Interviewer: The target is a cupin type-2 domain-containing protein from Thermotogota, possibly just one domain of it: MKKVNMKELPVIFQKEGIKAKRIYDREAAQANIITIEPGYTLPLHTVPVDIFMFVLEGKGRFTIGDECFELTKHELIEGPKDVPHGIENTGNDPLKVLVVKTPRG

The starting binder is a nanobody, numbered sequentially along its chain: QVQLVESGGGLVQAGGSLRLSCAASGSVAGVYSMGWYRQAPGKQRDFLAVISIGGSTYYADSVKGRFTISRDNAKNTAYLQMNSLKVEDTAVYYCAAFGDEDGPQSYWGQGTQVTVSS

Here is the predicted structure of the unmutated complex.
Amino acid sequence: MKKVNMKELPVIFQKEGIKAKRIYDREAAQANIITIEPGYTLPLHTVPVDIFMFVLEGKGRFTIGDECFELTKHELIEGPKDVPHGIENTGNDPLKVLVVKTPRG
Amino acid sequence: QVQLVESGGGLVQAGGSLRLSCAASGSVAGVYSMGWYRQAPGKQRDFLAVISIGGSTYYADSVKGRFTISRDNAKNTAYLQMNSLKVEDTAVYYCAAFGDEDGPQSYWGQGTQVTVSS
Repeated sequence: MKKVNMKELPVIFQKEGIKAKRIYDREAAQANIITIEPGYTLPLHTVPVDIFMFVLEGKGRFTIGDECFELTKHELIEGPKDVPHGIENTGNDPLKVLVVKTPRG
Repeated sequence: QVQLVESGGGLVQAGGSLRLSCAASGSVAGVYSMGWYRQAPGKQRDFLAVISIGGSTYYADSVKGRFTISRDNAKNTAYLQMNSLKVEDTAVYYCAAFGDEDGPQSYWGQGTQVTVSS
């Protein structure tokens, strides 16, 4: 068994106040931690598999298709395959979100 | 980088139709879905429709039944057929393309104006 500390992992994506670290990557699932700075938005986009998103820290507005939801720490929302989703940091602190793709795609 | 070029916008009377096109070029191998959005003056950019490389579609409720998204994968081009146009459809229409291989990638065109007159 190998323990993973996300602080020691490389950033795999960084653009405009948004960064991601891949913390788990297997055929059955891929997990990333997305960090969004205050006032920034991860724009609407689609993925070819179902995902779920779980807020680890902070708060944000989550758009799924044409619906919006306010989420804070320890709340979960699903992102269906091929439905656009986006995340806006509506707080004053970094928003950290666990995003899991099942399967990895 | 992916470049997107919209075309087909213009002036049309209410009840009329327009067909928008969006051609993608550049590093298109990583693009698996394309979509259409619009922005009226003083408003936020609104989602309209998205289509995956496999042909799956999703529409905003405001345009279901009036707008149809399609794509030609060989040409890396997406289309938006807009029927039964209303004055409130007046906006700048933007094409978008999405990939996810190395993170959430989104690419946007410069926009094409659609004006619906009464």

Where does it sit?

Designer: Mainly across the target's loop from P43 to V47. Nearby are the target's G65 and D66, its loop around P84, and strands bearing F13 and K101. All structures and effects here are computed predictions of the interface, not measurements.

Interviewer: What does Y58D/F98M/S106P do? The binder's Y58, in CDR2, rests on the target's G65, V83 and P84. In CDR3, F98 lies against L44 and H45, while S106 grazes P43 and L44.

Designer: It is predicted to diminish binding sharply, and no reliable pose emerges. Removing two aromatic rings probably costs packing, though proline may also distort CDR3.

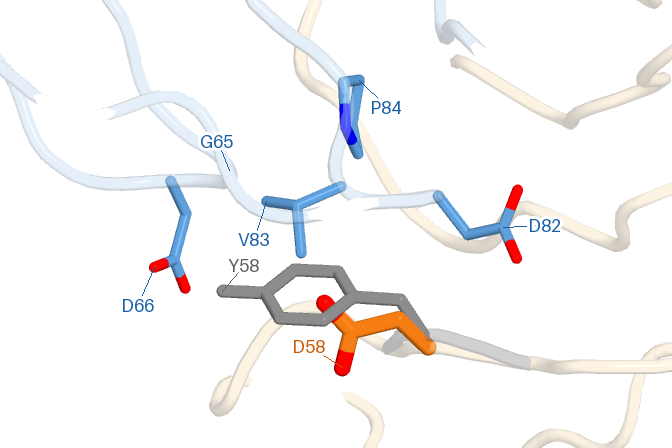
Y58D is shown near the target's G65, V83 and P84, with the old side chain gray, the new one orange and target residues blue. The close-ups each come from a single predicted structure, whose polar contacts are dashed; the description keeps to bonds found in a majority of the models.

Interviewer: And Y58N/F98S/D100Y, again from the start? Besides the two rings, it replaces the binder's D100, in CDR3, which touches the target's V47 and forms a salt bridge with K101.

Designer: Predicted binding falls steeply, with no dependable placement. Small polar residues presumably cover less surface than the rings, and tyrosine cannot supply the charge pair.

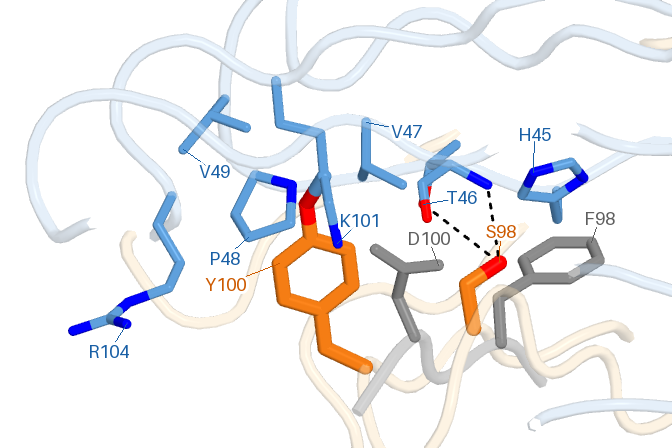
D100Y and F98S appear beside the target's H45, V47 and K101.

Interviewer: What about S56N/D102N/P104A? S56, in CDR2, brushes the target's D82. In CDR3, D102 skims I12 and F13, and P104 nestles against F13, L42 and H45.

Designer: This variant is predicted to diminish binding greatly, and the pose shifts. N56 hydrogen-bonds to the target's D82, and N102 reaches I34 and H45, but A104 retains only F13. Framework contacts with the target's D66 also go. The new bonds apparently don't repay those losses.

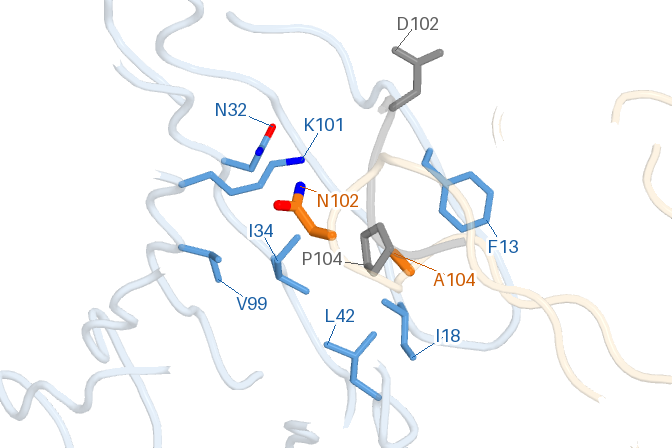
D102N and P104A are drawn with the target's F13, I34 and L42.

Interviewer: Take S52E/Y58F/E101R/G103R. Alongside Y58, it changes three residues with only glancing contacts: S52 in CDR2 with the target's D82, and E101 and G103 in CDR3 with R22 and F13.

Designer: A large drop in binding is predicted, and the placement is uncertain. Repulsion is plausible, since glutamate arrives near the target's D82 and arginine near its R22.

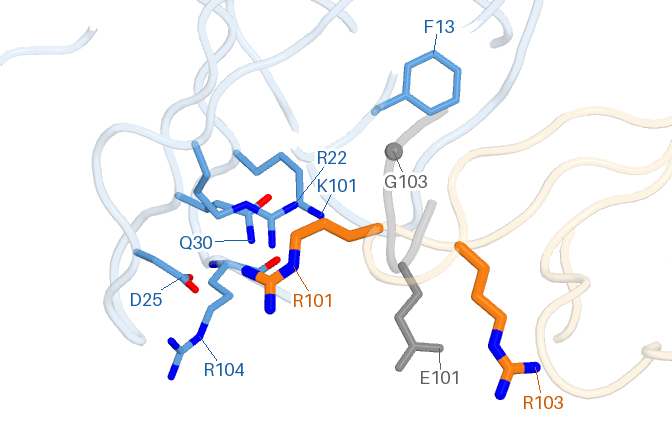
E101R and G103R are shown with the target's F13, R22 and K101.

Interviewer: How does S56N/Y58L/D100T fare? It alters the light touch on the target's D82, the ring on V83 and P84, and the acid facing K101.

Designer: It should diminish binding substantially, according to the predictions, which give no trustworthy pose. Leucine lacks the flat ring and threonine lacks the charge, and either could matter.

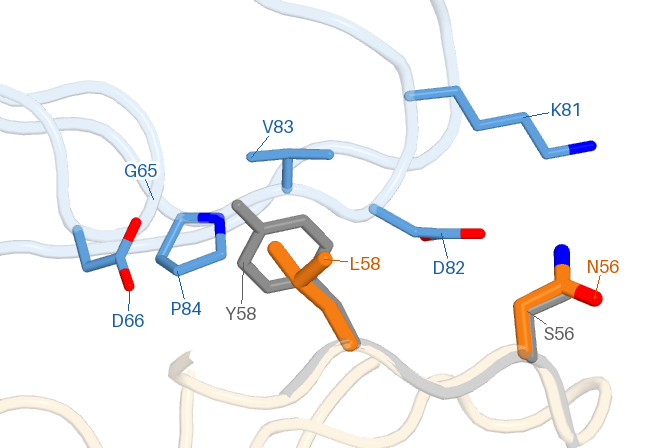
Y58L and S56N appear near the target's D82, V83 and P84.

Interviewer: Consider S33R/S56Y/G103L/Q105W. S33, in CDR1, hydrogen-bonds to the target's T46. S56 is at the edge of D82, and G103 and Q105, both in CDR3, just reach F13.

Designer: Modelled binding is much diminished, without a settled pose. Every swap adds bulk, so I suspect crowding.

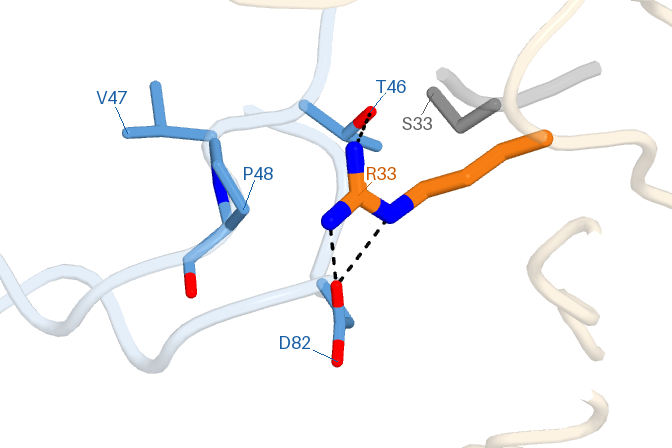
S33R is drawn beside the target's T46, V47 and P48.

Interviewer: And Y32F/S33L/S56V/P104V? Y32, in CDR1, hydrogen-bonds to the target's T46 backbone and lies on T46, V47 and P48. S33 also bonds to T46, S56 is beside D82, and P104 meets F13, L42 and H45.

Designer: The prediction is a heavy loss of binding, with no clear placement. Stripping hydroxyls from CDR1 may leave the target's T46 without partners, while valine lacks proline's backbone restraint.

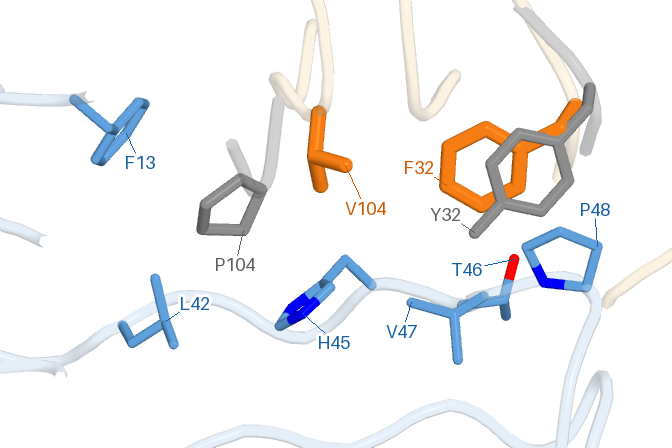
Y32F and P104V are shown with the target's F13, L42, H45 and T46.

Interviewer: What happens with Y32A/S33A/D100S/Q105A? These binder positions contact the target's T46, V47, P48 and K101, and faintly F13.

Designer: They are predicted to diminish binding severely, leaving the pose unresolved. Trimming them together probably removes too much polar contact and packing with nothing to compensate.

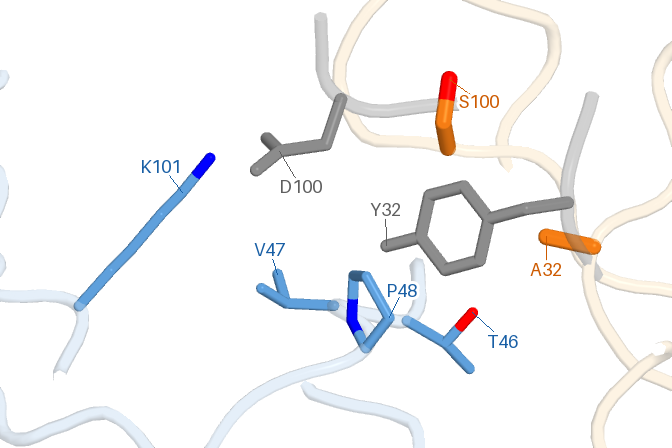
Y32A and D100S appear with the target's T46, P48 and K101.

Interviewer: What of Y32P/Y58F/E101L? That changes the tyrosines on the target's T46 and P84, and the glutamate just within reach of R22.

Designer: Computed binding declines markedly as the pose shifts. P32 hardly meets the target's T46 and P48, F58 lies on G65, D66 and P84, and L101 stays marginal. The binder's S33 and Y37 gain hydrogen bonds, but the lost CDR1 contact may outweigh them.

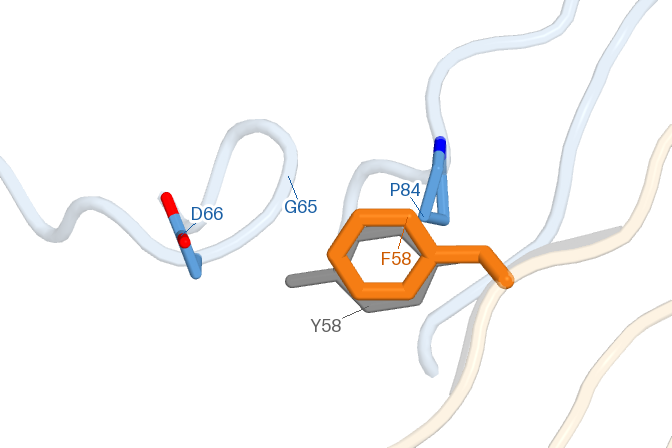
Y58F is drawn against the target's G65, D66 and P84.

Interviewer: And Y32W/S33Q/F98S/D100I? The old residues all touch the target's stretch from L44 to P48, with D100 also pairing with K101.

Designer: Binding is predicted to diminish considerably, and no convincing pose forms. A larger CDR1 may fit poorly, while CDR3 gives up both a ring and a charge.

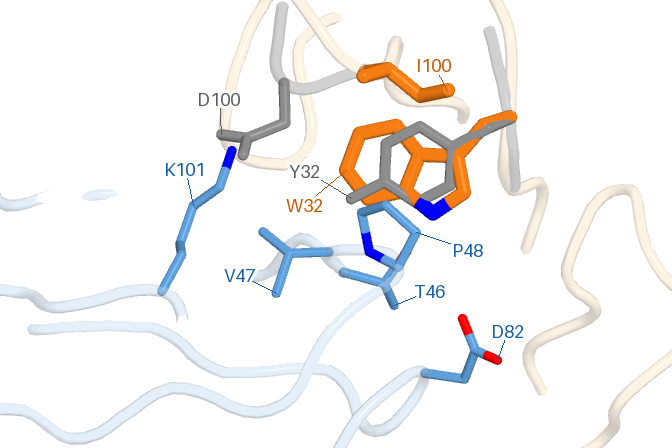
Y32W and D100I are shown near the target's T46, V47 and K101.

Interviewer: How about D100S/E101D/Q105S, all in CDR3? D100 contacts the target's V47 and K101, while E101 and Q105 graze R22 and F13.

Designer: This is predicted to boost binding, and it becomes the running best. The pose shifts, and D101 takes over both the V47 packing and the salt bridge to the target's K101. S100 and S105 lightly touch the loop around H45, and the framework's F47 gains contact with D66. The earlier variants replacing D100 lacked this aspartate, so the handover may explain the difference, though no swap is isolated.

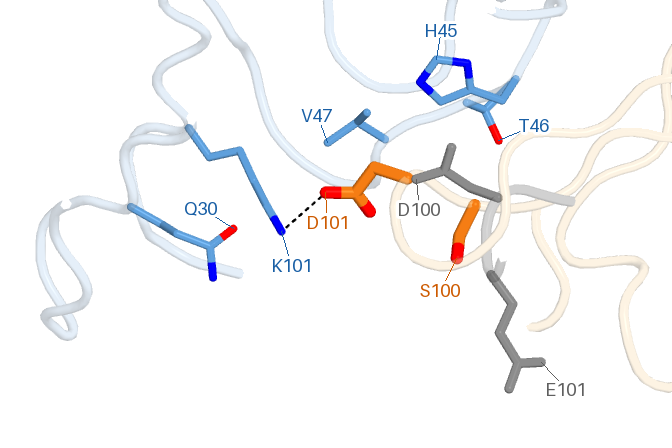
E101D and D100S appear beside the target's H45, V47 and K101.

Interviewer: From that running best, what does V28T/Y32A/D102E/S105V do? V28, in CDR1, has no stable contact, and Y32 now rests only on the target's P48. D102 skims F13 and R22, and S105 skims P43 to H45.

Designer: It is predicted to diminish binding drastically, with no credible placement. Those modest contacts don't explain such a loss, though loop shape could be involved.

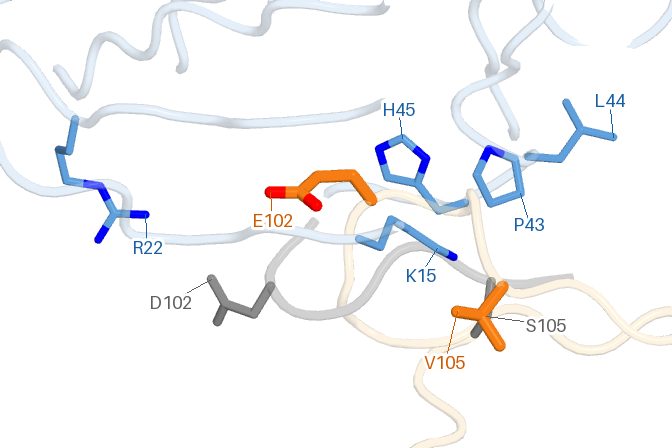
D102E and S105V are drawn with the target's R22, L44 and H45.

Interviewer: And A29S/V31I/Y32A/S105A? A29 and V31, in CDR1, make no lasting contact, while Y32 and S105 flank the target's central loop at P48 and around L44.

Designer: Predicted binding drops a long way, and the nanobody adopts a different pose. A32 still touches the target's P48, A105 meets F13, and S29 and I31 stay clear. Both variants made from this running best remove the side chains that can hydrogen-bond at 32 and 105, which may matter.

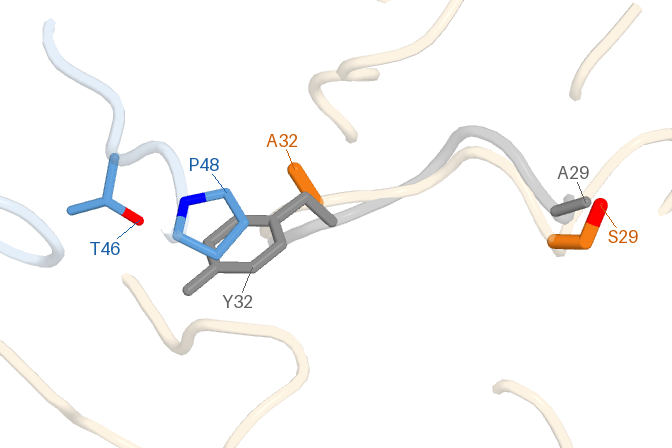
Y32A and A29S are shown with the target's T46 and P48.

Interviewer: What about A29S/Y32N/S33A/G103S? A29 is free, Y32 sits on the target's P48, S33 bonds to and rests on T46, and G103 brushes F13.

Designer: The predictions show a boost in binding, so these swaps join the running best. N32 hydrogen-bonds to both the backbone and side chain of the target's T46, while A33 keeps the packing there. The framework's Y37 gains a bond to the G65 backbone. S29 and S103 make no steady contact. Asparagine's amide probably more than replaces the serine's bond, although all four swaps share the result.

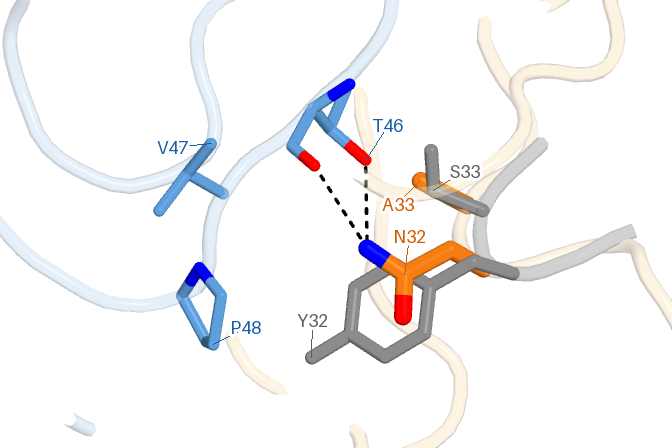
Y32N and S33A appear beside the target's T46, V47 and P48.

Interviewer: On that background, take A33G/F98I/G99L/S100G. A33 touches the target's T46, and F98 spans L44, H45, T46 and P84. G99, in CDR3, bonds backbone to backbone with T46, and S100 grazes H45 and T46.

Designer: Together they are predicted to diminish binding strongly. L99 keeps the backbone bond and G100 stays marginal, but I98 loses the target's L44, G33 loses contact, and both N32 bonds disappear. Despite gains elsewhere, the fit around the central loop seems to loosen.

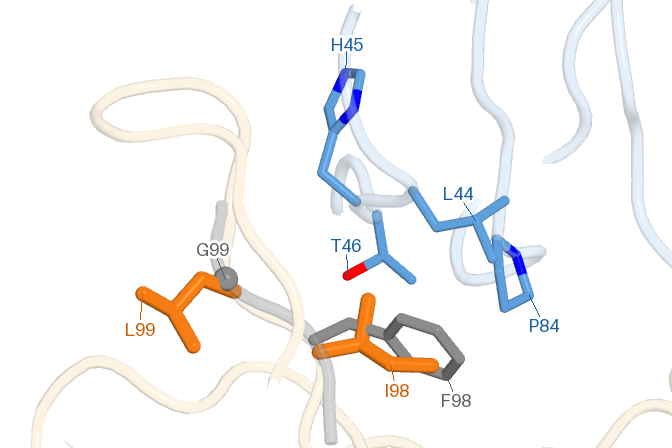
F98I and G99L are drawn with the target's L44, H45, T46 and P84.

Interviewer: And A33S/S103G/P104A/S105Q? A33 is on the target's T46, S103 is free, and S105 is near L44. P104 now covers F13, L42, P43 and H45, with its backbone bonded to K15.

Designer: Modelled binding suffers badly. S33 regains its bond to the target's T46, but N32 loses its bond to that residue's backbone. G103 and Q105 make only slight contact. A104 keeps K15, L42 and H45 while losing F13 and P43, which suggests proline fills this patch better.

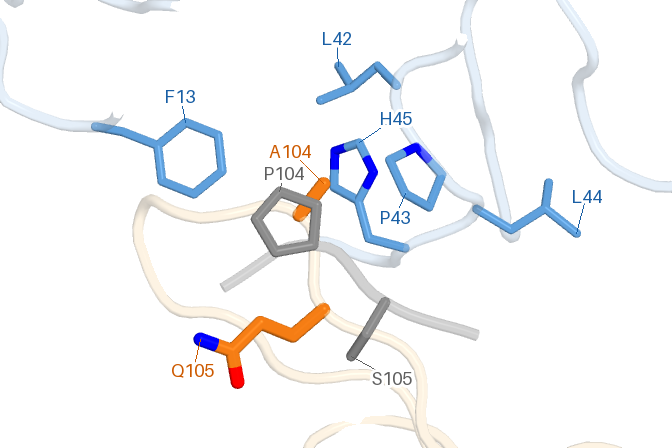
P104A and S105Q are shown near the target's F13, L42 and P43.

Interviewer: What does A33G/S56N/Y58M/S106D do? In the running best, A33 meets the target's T46, S56 hydrogen-bonds to D82, Y58 rests on V83, and S106 on L44.

Designer: A major decline in binding is predicted, in a different pose. G33 bonds to the target's I12 backbone, N56 and M58 move toward P10, and D106 pairs with R22 and K101. These salt bridges evidently don't make up for the original contacts.

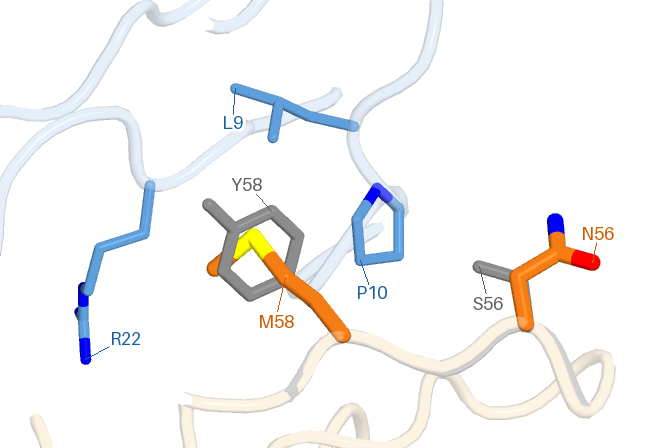
Y58M and S56N appear with the target's L9 and P10.

Interviewer: And S100T/D101W/S105W? The serines lightly touch the target's central loop, and D101 contacts V47 and pairs with K101.

Designer: That is predicted to diminish binding by a wide margin. T100 gains a bond to the target's T46 backbone, but both tryptophans make only glancing contacts, and the binder's P104 loses P43. The missing salt bridge is a likely contributor.

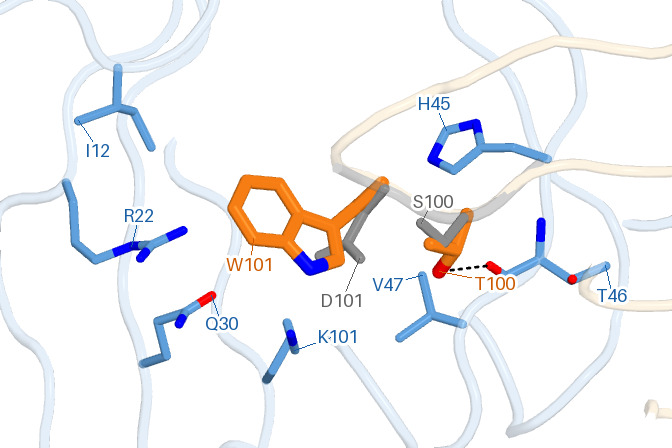
D101W and S100T are drawn with the target's T46, V47 and K101.

Interviewer: Which design comes out best overall?

Designer: The one combining D100S/E101D/Q105S with A29S/Y32N/S33A/G103S. It is predicted to boost binding greatly over the start, with a confidently modelled interface: QVQLVESGGGLVQAGGSLRLSCAASGSVSGVNAMGWYRQAPGKQRDFLAVISIGGSTYYADSVKGRFTISRDNAKNTAYLQMNSLKVEDTAVYYCAAFGSDDSPSSYWGQGTQVTVSS

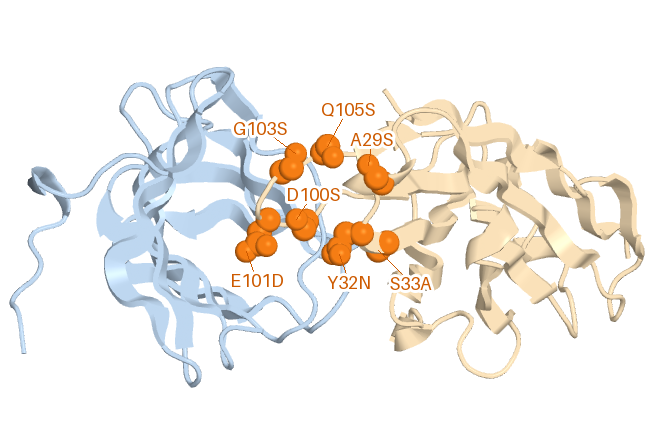
The whole final complex shows the target in pale blue, the binder in pale orange and the changed side chains as orange spheres.

Interviewer: So what does this target want from a binder?

Designer: The predictions favor a close fit around the target's T46: a small amide at binder position 32, alanine beside it at 33, and a backbone bond from 99. They favor rings on the surrounding nonpolar surface, with F98 over L44, H45 and P84, P104 against F13 and L42, and Y58 on V83. The framework contributes too, through Y37 and F47 at the target's G65 and D66, and W108 at L44.

The target's charged residues suit aspartates at binder positions 101 and 102, facing K101 and R22, and a hydrogen-bonding serine at 56, facing D82. Because swaps come in groups, these individual roles remain inferences. The predictions favor keeping 100, 103 and 105 small, and avoiding bulk or glycine at 33, positive charge near the target's R22, loss of those rings, and any removal of the acid facing K101 unless a neighbor takes over.